The target was the endoribonuclease YbeY from an Alphaproteobacteria bacterium: MHIDITIEEGAWHAELPDIESLTQKILEKARQHPDISANLNGHANSEVSITLSGDEFVRNLNREYRGKNKPTNVLSFPLTEDGDFSTDIGLLSLGDIIMAYETVKQESQEQKKNFRDHYAHLLIHGFLHLLHYDHEENDEAENMERLEAEILGTLKISNPYEKTDETEAIM

The starting binder was a nanobody, numbered here sequentially rather than by an antibody scheme: QVQLVESGGGLVQVGGSLRLSCVVSGSLFRIGAIGWYRQAPGKRREMVADIFSDGITFYAGSVKGRFTISRDNAKKTSYLQMNNVKPEDTGVYYCRLITSSAYWGQGTQVTVSS

Backbone model:
Amino acid sequence: MHIDITIEEGAWHAELPDIESLTQKILEKARQHPDISANLNGHANSEVSITLSGDEFVRNLNREYRGKNKPTNVLSFPLTEDGDFSTDIGLLSLGDIIMAYETVKQESQEQKKNFRDHYAHLLIHGFLHLLHYDHEENDEAENMERLEAEILGTLKISNPYEKTDETEAIM
Amino acid sequence: QVQLVESGGGLVQVGGSLRLSCVVSGSLFRIGAIGWYRQAPGKRREMVADIFSDGITFYAGSVKGRFTISRDNAKKTSYLQMNNVKPEDTGVYYCRLITSSAYWGQGTQVTVSS
Repeated sequence: MHIDITIEEGAWHAELPDIESLTQKILEKARQHPDISANLNGHANSEVSITLSGDEFVRNLNREYRGKNKPTNVLSFPLTEDGDFSTDIGLLSLGDIIMAYETVKQESQEQKKNFRDHYAHLLIHGFLHLLHYDHEENDEAENMERLEAEILGTLKISNPYEKTDETEAIM
Repeated sequence: QVQLVESGGGLVQVGGSLRLSCVVSGSLFRIGAIGWYRQAPGKRREMVADIFSDGITFYAGSVKGRFTISRDNAKKTSYLQMNNVKPEDTGVYYCRLITSSAYWGQGTQVTVSS
């Protein structure tokens, strides 16, 4: 999988000096999950764009494309329709994931989570949205949460959905 | 099909000025945020400037105060005014639609000579 990473907020690199290699590792583990590999119909040549930015940039995107003038932790913009993963031999562009440093940092502190682990979770969450996983219905949410936990487990990160009164809902 | 075409690159002396253009063409009924990026030989592509449809802008620290991004929505065009250029500004300059571009244009070469 080709991963294009743009860092627009330097605090990401200051917090996680290895963030580029970490991001590649996380998404490769996600791509290798049997359900995800099956969802992509074994398409070997996929691409994803990651933008590591801040609250102001994300707020403007959220306003322009979603009508919400507030920051959020992660935005996903798929380039494909649900079930429309081409069988062509060309490069499959999945879309864009954009993350806000300040919101992700604040959440990790409030939820008493390691920043690196919280980043990994939110990146996986955003990636599943590019693949049209959703959490609007209970069974959809349970499936998406299971996938996130299974992928995080391959990274030795504990299940973020296990019982704790301080766990914040992910957007 | 949407296409982005960059132009206006060339040779410019240190301290000089250059204006790049990015024309968006195709059947896109609205144009969202537009970004300019650059890539020097042997380096990864980096953000230079972004502009939203309402004119709000963002700049990389290395170009802030020297470069100005603008857009003309009627012409589906973005401009990058490069002032007081430095040798580190040398590279291929690209534009893209920030949230919906599977394609980078061919780019336009900017070479800053001493």

The site combined a target helix, running from Glu56 to Tyr65, with neighboring strands bearing Phe77 and Asp96. The helix offered hydrophobic Phe57, Leu61 and Tyr65 beside polar Asn60, Arg63 and Glu64. The binder's CDR1 and CDR2 lay against this helix, while CDR3 also reached the strands. Every structure and binding effect described here was predicted by computation rather than measured.

Round 1 tried F52L in CDR2, and predicted affinity decreased sharply. The binder's Phe52 had rested against target Phe57, Asn60, Leu61 and Glu64, but with leucine no reliable complex emerged. Leucine is also hydrophobic, so the size or flat face of the ring probably mattered. The starting design remained the baseline.

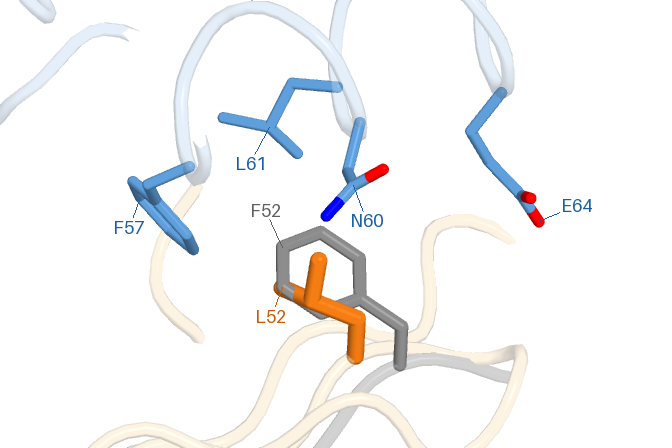
F52L is shown with the old side chain in gray, the new one in orange, and target Phe57, Asn60, Leu61 and Glu64 in blue. In every panel, a dashed line is a polar contact in that particular model; the text counts only contacts that most of the models share.

In round 2, the CDR1 change A33P was computed to be favorable. Alanine had made backbone hydrogen bonds to target Glu64 and Tyr65, whereas proline packed against both. The added nonpolar contact apparently outweighed the lost bonds, and this variant became the baseline.

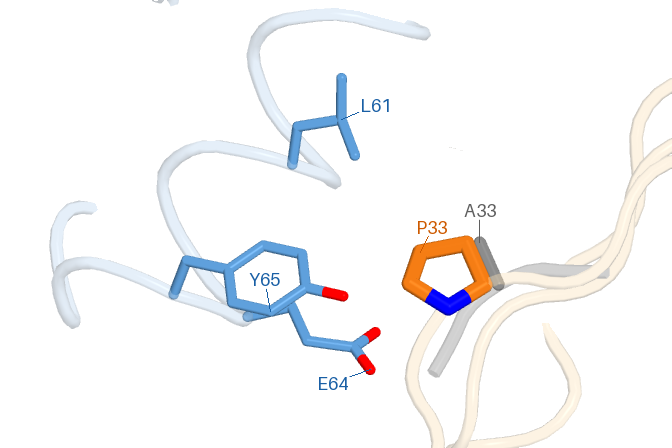
A33P is shown beside target Leu61, Glu64 and Tyr65.

Round 3 combined F29S, P33V and I56T, and predicted affinity increased. The binder's Val33 kept the packing against target Glu64 and Tyr65, reached Leu61, and restored a backbone hydrogen bond to Tyr65. In CDR2, Thr56 only grazed target Asn60 and Arg63, where isoleucine had packed against Asn60. CDR1 position 29 had no lasting contact in either form. Framework residues Tyr37 and Arg44 also gained packing against target Thr6 and Ile7, respectively. Valine's fit against the helix was a plausible cause, though it was not isolated. All three changes entered the baseline.

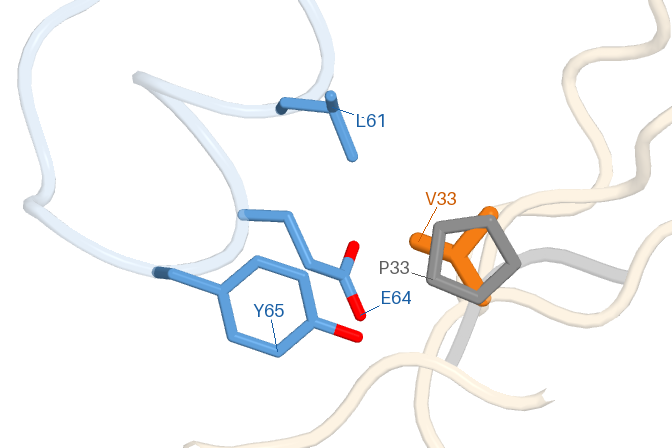
P33V is shown with target Leu61, Glu64 and Tyr65.

Round 4 introduced G32H, F52K and F58M, a set far inferior by the score. The binder's Gly32 had only brushed the helix, but its Phe52 and Phe58 had both covered target Phe57 and Asn60. The variant could not be placed with confidence, perhaps because two rigid rings had given way to flexible chains, one of them charged.

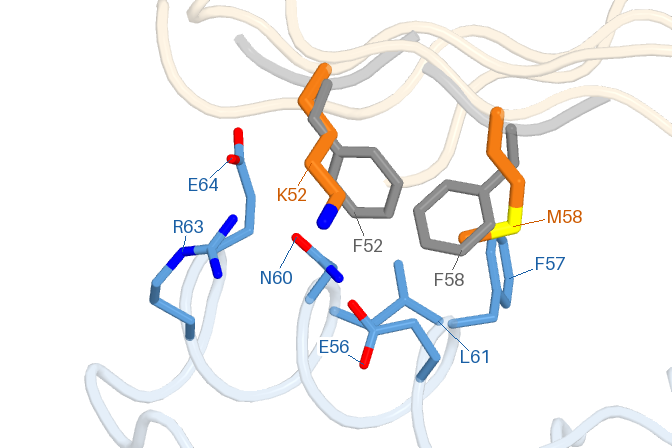
F52K and F58M are overlaid on the earlier pose, near target Glu56, Phe57, Asn60, Leu61, Arg63 and Glu64.

With V33T, S100N and S101T in round 5, predicted affinity decreased greatly. The binder's Thr33 added hydrogen bonds to target Glu64 and Tyr65 but stopped packing against Glu64. In CDR3, Asn100 stayed marginal, and Thr101 lost the serine's hydrogen bond to the backbone of target Pro78. That loss, or the cost of burying a hydroxyl in place of a valine methyl, may have outweighed the new bonds.

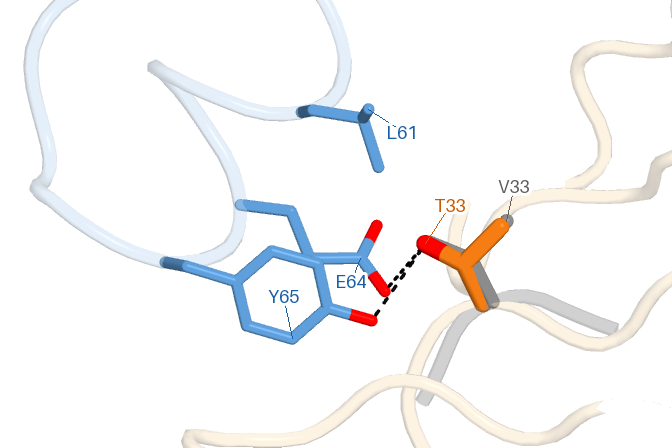
V33T is shown against target Leu61, Glu64 and Tyr65.

Round 6, comprising R30K, F52G and S100T, was computed to be highly unfavorable. In the baseline, binder Arg30 had formed a salt bridge with target Glu64, and binder Ser100 had skimmed target Phe77 and Pro78. No dependable complex was found for the variant. Since those two substitutions were conservative, removal of the binder's Phe52 ring was the likeliest cause.

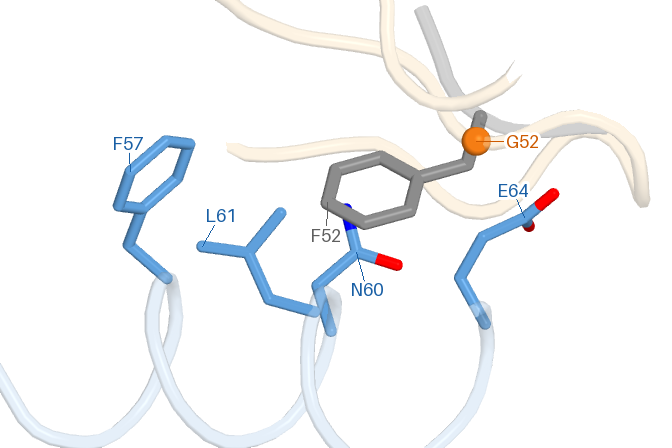
F52G is shown with target Phe57, Asn60, Leu61 and Glu64.

Round 7 made D54S, F58Y and Y103N, and the result was far inferior by the score. Binder position 54 traded a salt bridge with target Arg63 for hydrogen bonds to Glu64. The binder's Tyr58 lost the packing against target Asn60, and its Asn103 gave up the CDR3 contact with target Leu79. Any of these losses could have contributed.

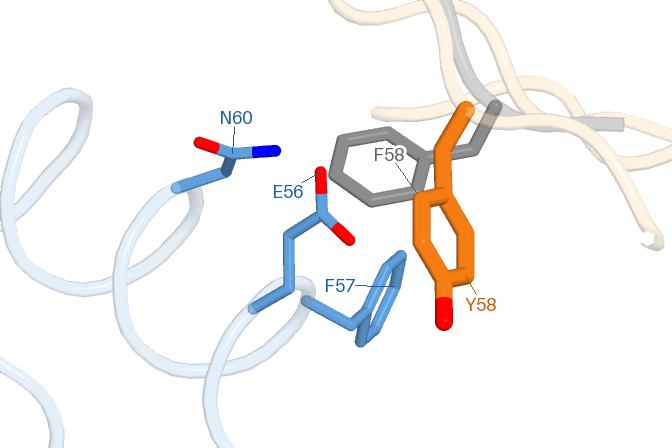
F58Y is shown beside target Glu56, Phe57 and Asn60.

In round 8, I98V, S100Y and A102N altered CDR3, and predicted affinity decreased. The binder's Ile98 had packed against target Tyr65 and Phe77, with a backbone hydrogen bond to Tyr65; the shorter valine kept none of this. Binder Asn102 lost alanine's packing against target Asp96, and framework Arg44 left target Ile7. New packing, including binder Tyr100 against target Leu79, seemingly did not compensate.

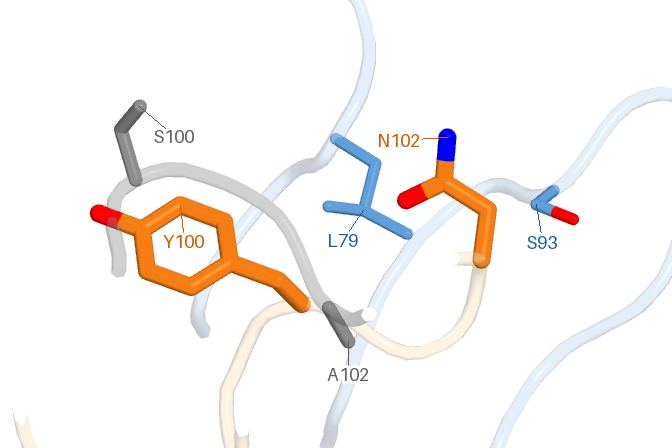
A102N and S100Y are shown near target Leu79 and Ser93, with the old binder overlaid on the new pose.

The changes of round 9, V33A, S100G and S101G, were computed to be unfavorable. The binder's Ala33 made a backbone hydrogen bond to target Glu64 but lacked valine's packing on the helix. In CDR3, Gly100 remained peripheral, while position 101 switched its hydrogen bonding from target Pro78 to Asp96. Reduced packing and a more flexible loop were both reasonable explanations.

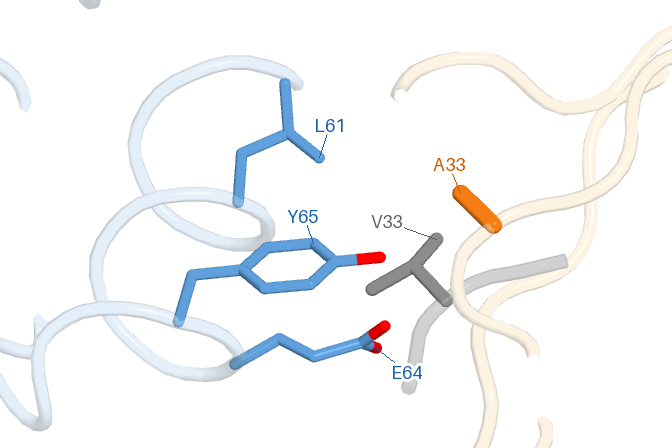
V33A is shown with target Leu61, Glu64 and Tyr65.

Round 10 joined T56I, F58Y and I98L and proved inferior by the score. The binder's Ile56 was as marginal as threonine, and its Leu98 preserved isoleucine's interactions. Its Tyr58 retained the ring's packing and added a hydrogen bond to target Asn60, and further contacts appeared elsewhere. The contacts therefore did not explain the decline.

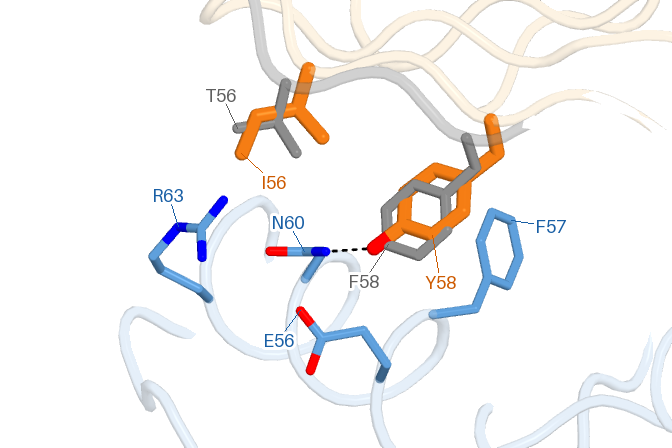
F58Y and T56I are shown near target Glu56, Phe57, Asn60 and Arg63.

T99N, in round 11, left predicted affinity about the same. Either side chain at this CDR3 position made only glancing contact with target Tyr65 and Phe77, which may explain the tolerance. Although binder Ser101 gained packing against target Leu79, the change was not retained.

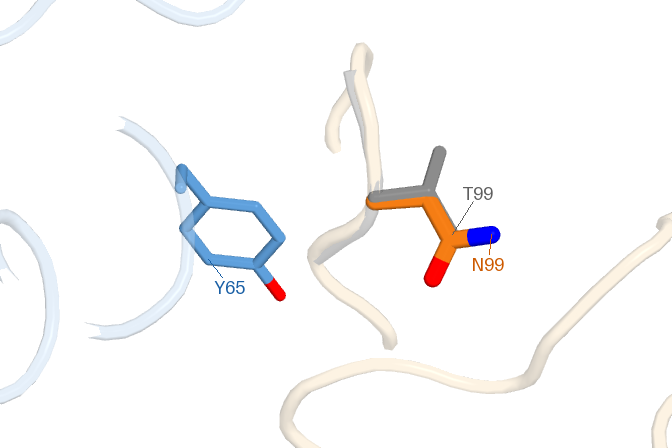
T99N is shown beside target Tyr65.

Round 12 tested F52D, T56V and I98T, which together were computed to be strongly unfavorable. No trustworthy binding arrangement was obtained. Aspartate put a charge where the binder's ring had met target Phe57 and Leu61, and threonine offered less nonpolar surface for target Tyr65 and Phe77. Both seemed more likely causes than the change at the lightly engaged binder position 56.

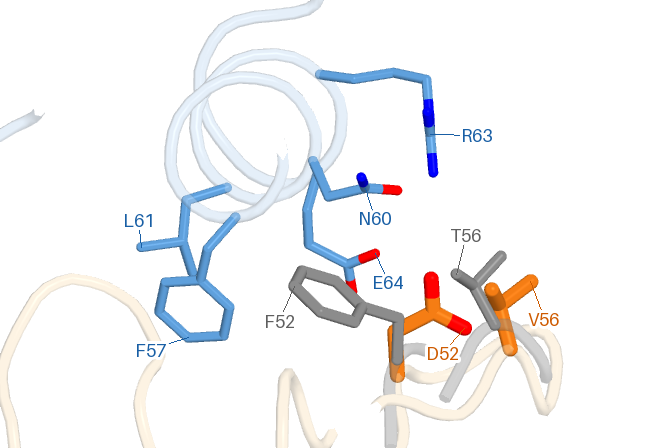
F52D and T56V are overlaid on the earlier pose, near target Phe57, Asn60, Leu61, Arg63 and Glu64.

When round 13 made F58Y alone, predicted affinity decreased steeply. The ring still met target Glu56 and Phe57 but no longer packed against Asn60, suggesting that the hydroxyl disturbed its seating. This was at most a partial explanation, since the round 10 variant had kept that contact and still declined, though by less.

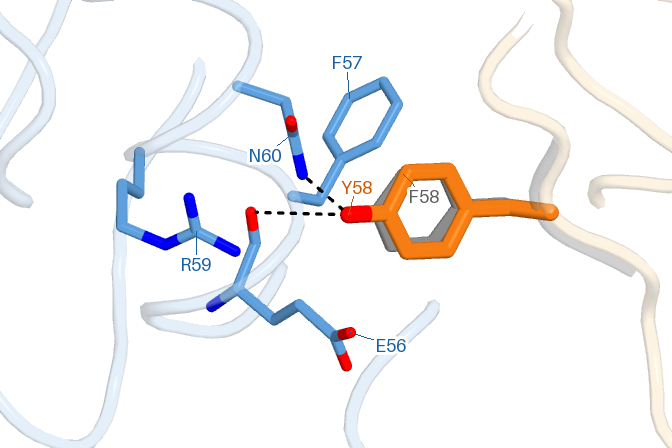
F58Y is shown with target Glu56, Phe57, Arg59 and Asn60.

Round 14 placed S53N in CDR2 and was roughly level with the baseline by the score. Asparagine, like serine, hydrogen-bonded to target Glu64. Binder Ser101 gained packing against target Leu79, while binder Val33 lost it against target Glu64. Serine was kept.

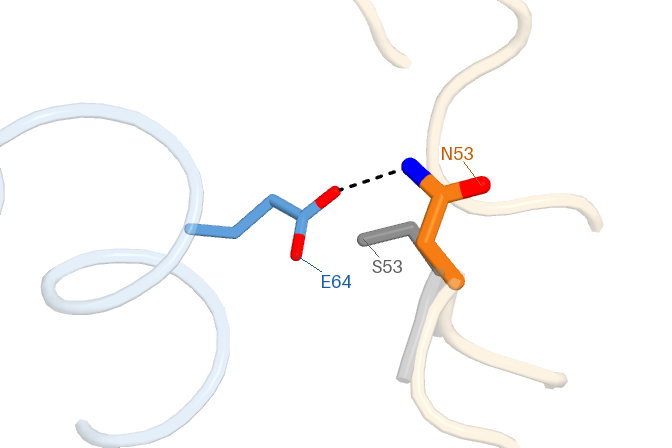
S53N is shown next to target Glu64.

Round 15 brought together D50M, F52H and R96H, and predicted affinity decreased markedly. The binder's Asp50 had packed against target Phe57 while lying near the like charge of Glu8, and its Arg96 had formed a hydrogen bond with target Thr51 and a salt bridge with Asp96. The variant found no convincing placement. Any relief of repulsion was probably outweighed by having smaller, mostly neutral histidines in place of phenylalanine and arginine.

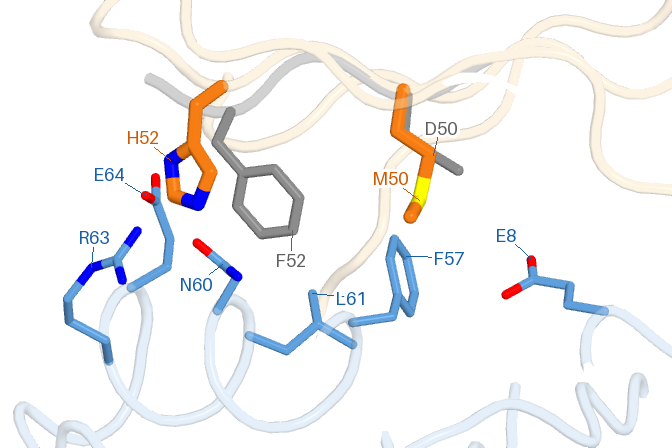
F52H and D50M are overlaid on the earlier pose, near target Glu8, Phe57, Asn60, Leu61, Arg63 and Glu64.

The best design was that of round 3, which differed from the start by F29S, A33V and I56T. It was far superior to the start by the score, and its interface was predicted with moderate confidence.

Its sequence was: QVQLVESGGGLVQVGGSLRLSCVVSGSLSRIGVIGWYRQAPGKRREMVADIFSDGTTFYAGSVKGRFTISRDNAKKTSYLQMNNVKPEDTGVYYCRLITSSAYWGQGTQVTVSS

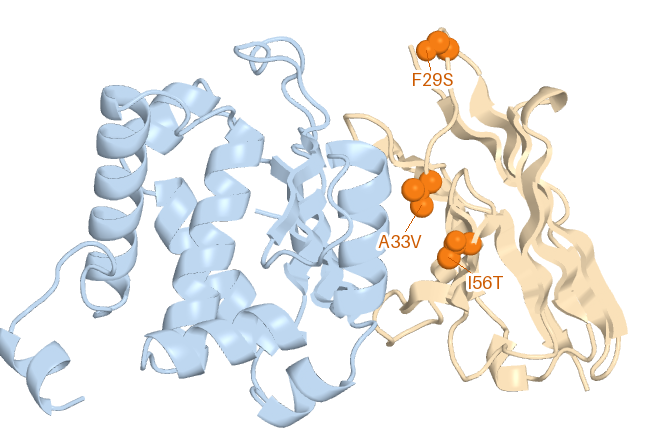
The whole complex is shown with the target in pale blue, the binder in pale orange, and side chains that differ from the start as orange spheres.

Overall, the predictions favored nonpolar coverage of the target helix, with phenylalanine at binder positions 52 and 58 and a compact hydrophobic residue such as valine at 33. Less directly, since these were changed only in groups, they favored keeping binder Ile98 against target Tyr65 and Phe77, binder Tyr103 against target Leu79, and the salt bridges from binder Arg30, Asp54 and Arg96 to target Glu64, Arg63 and Asp96, respectively. Binder positions 53 and 99 accepted asparagine without clear benefit. The predictions argued against replacing the binder's Phe52, adding a hydroxyl to its Phe58, or giving up packing on the helix in exchange for extra hydrogen bonds.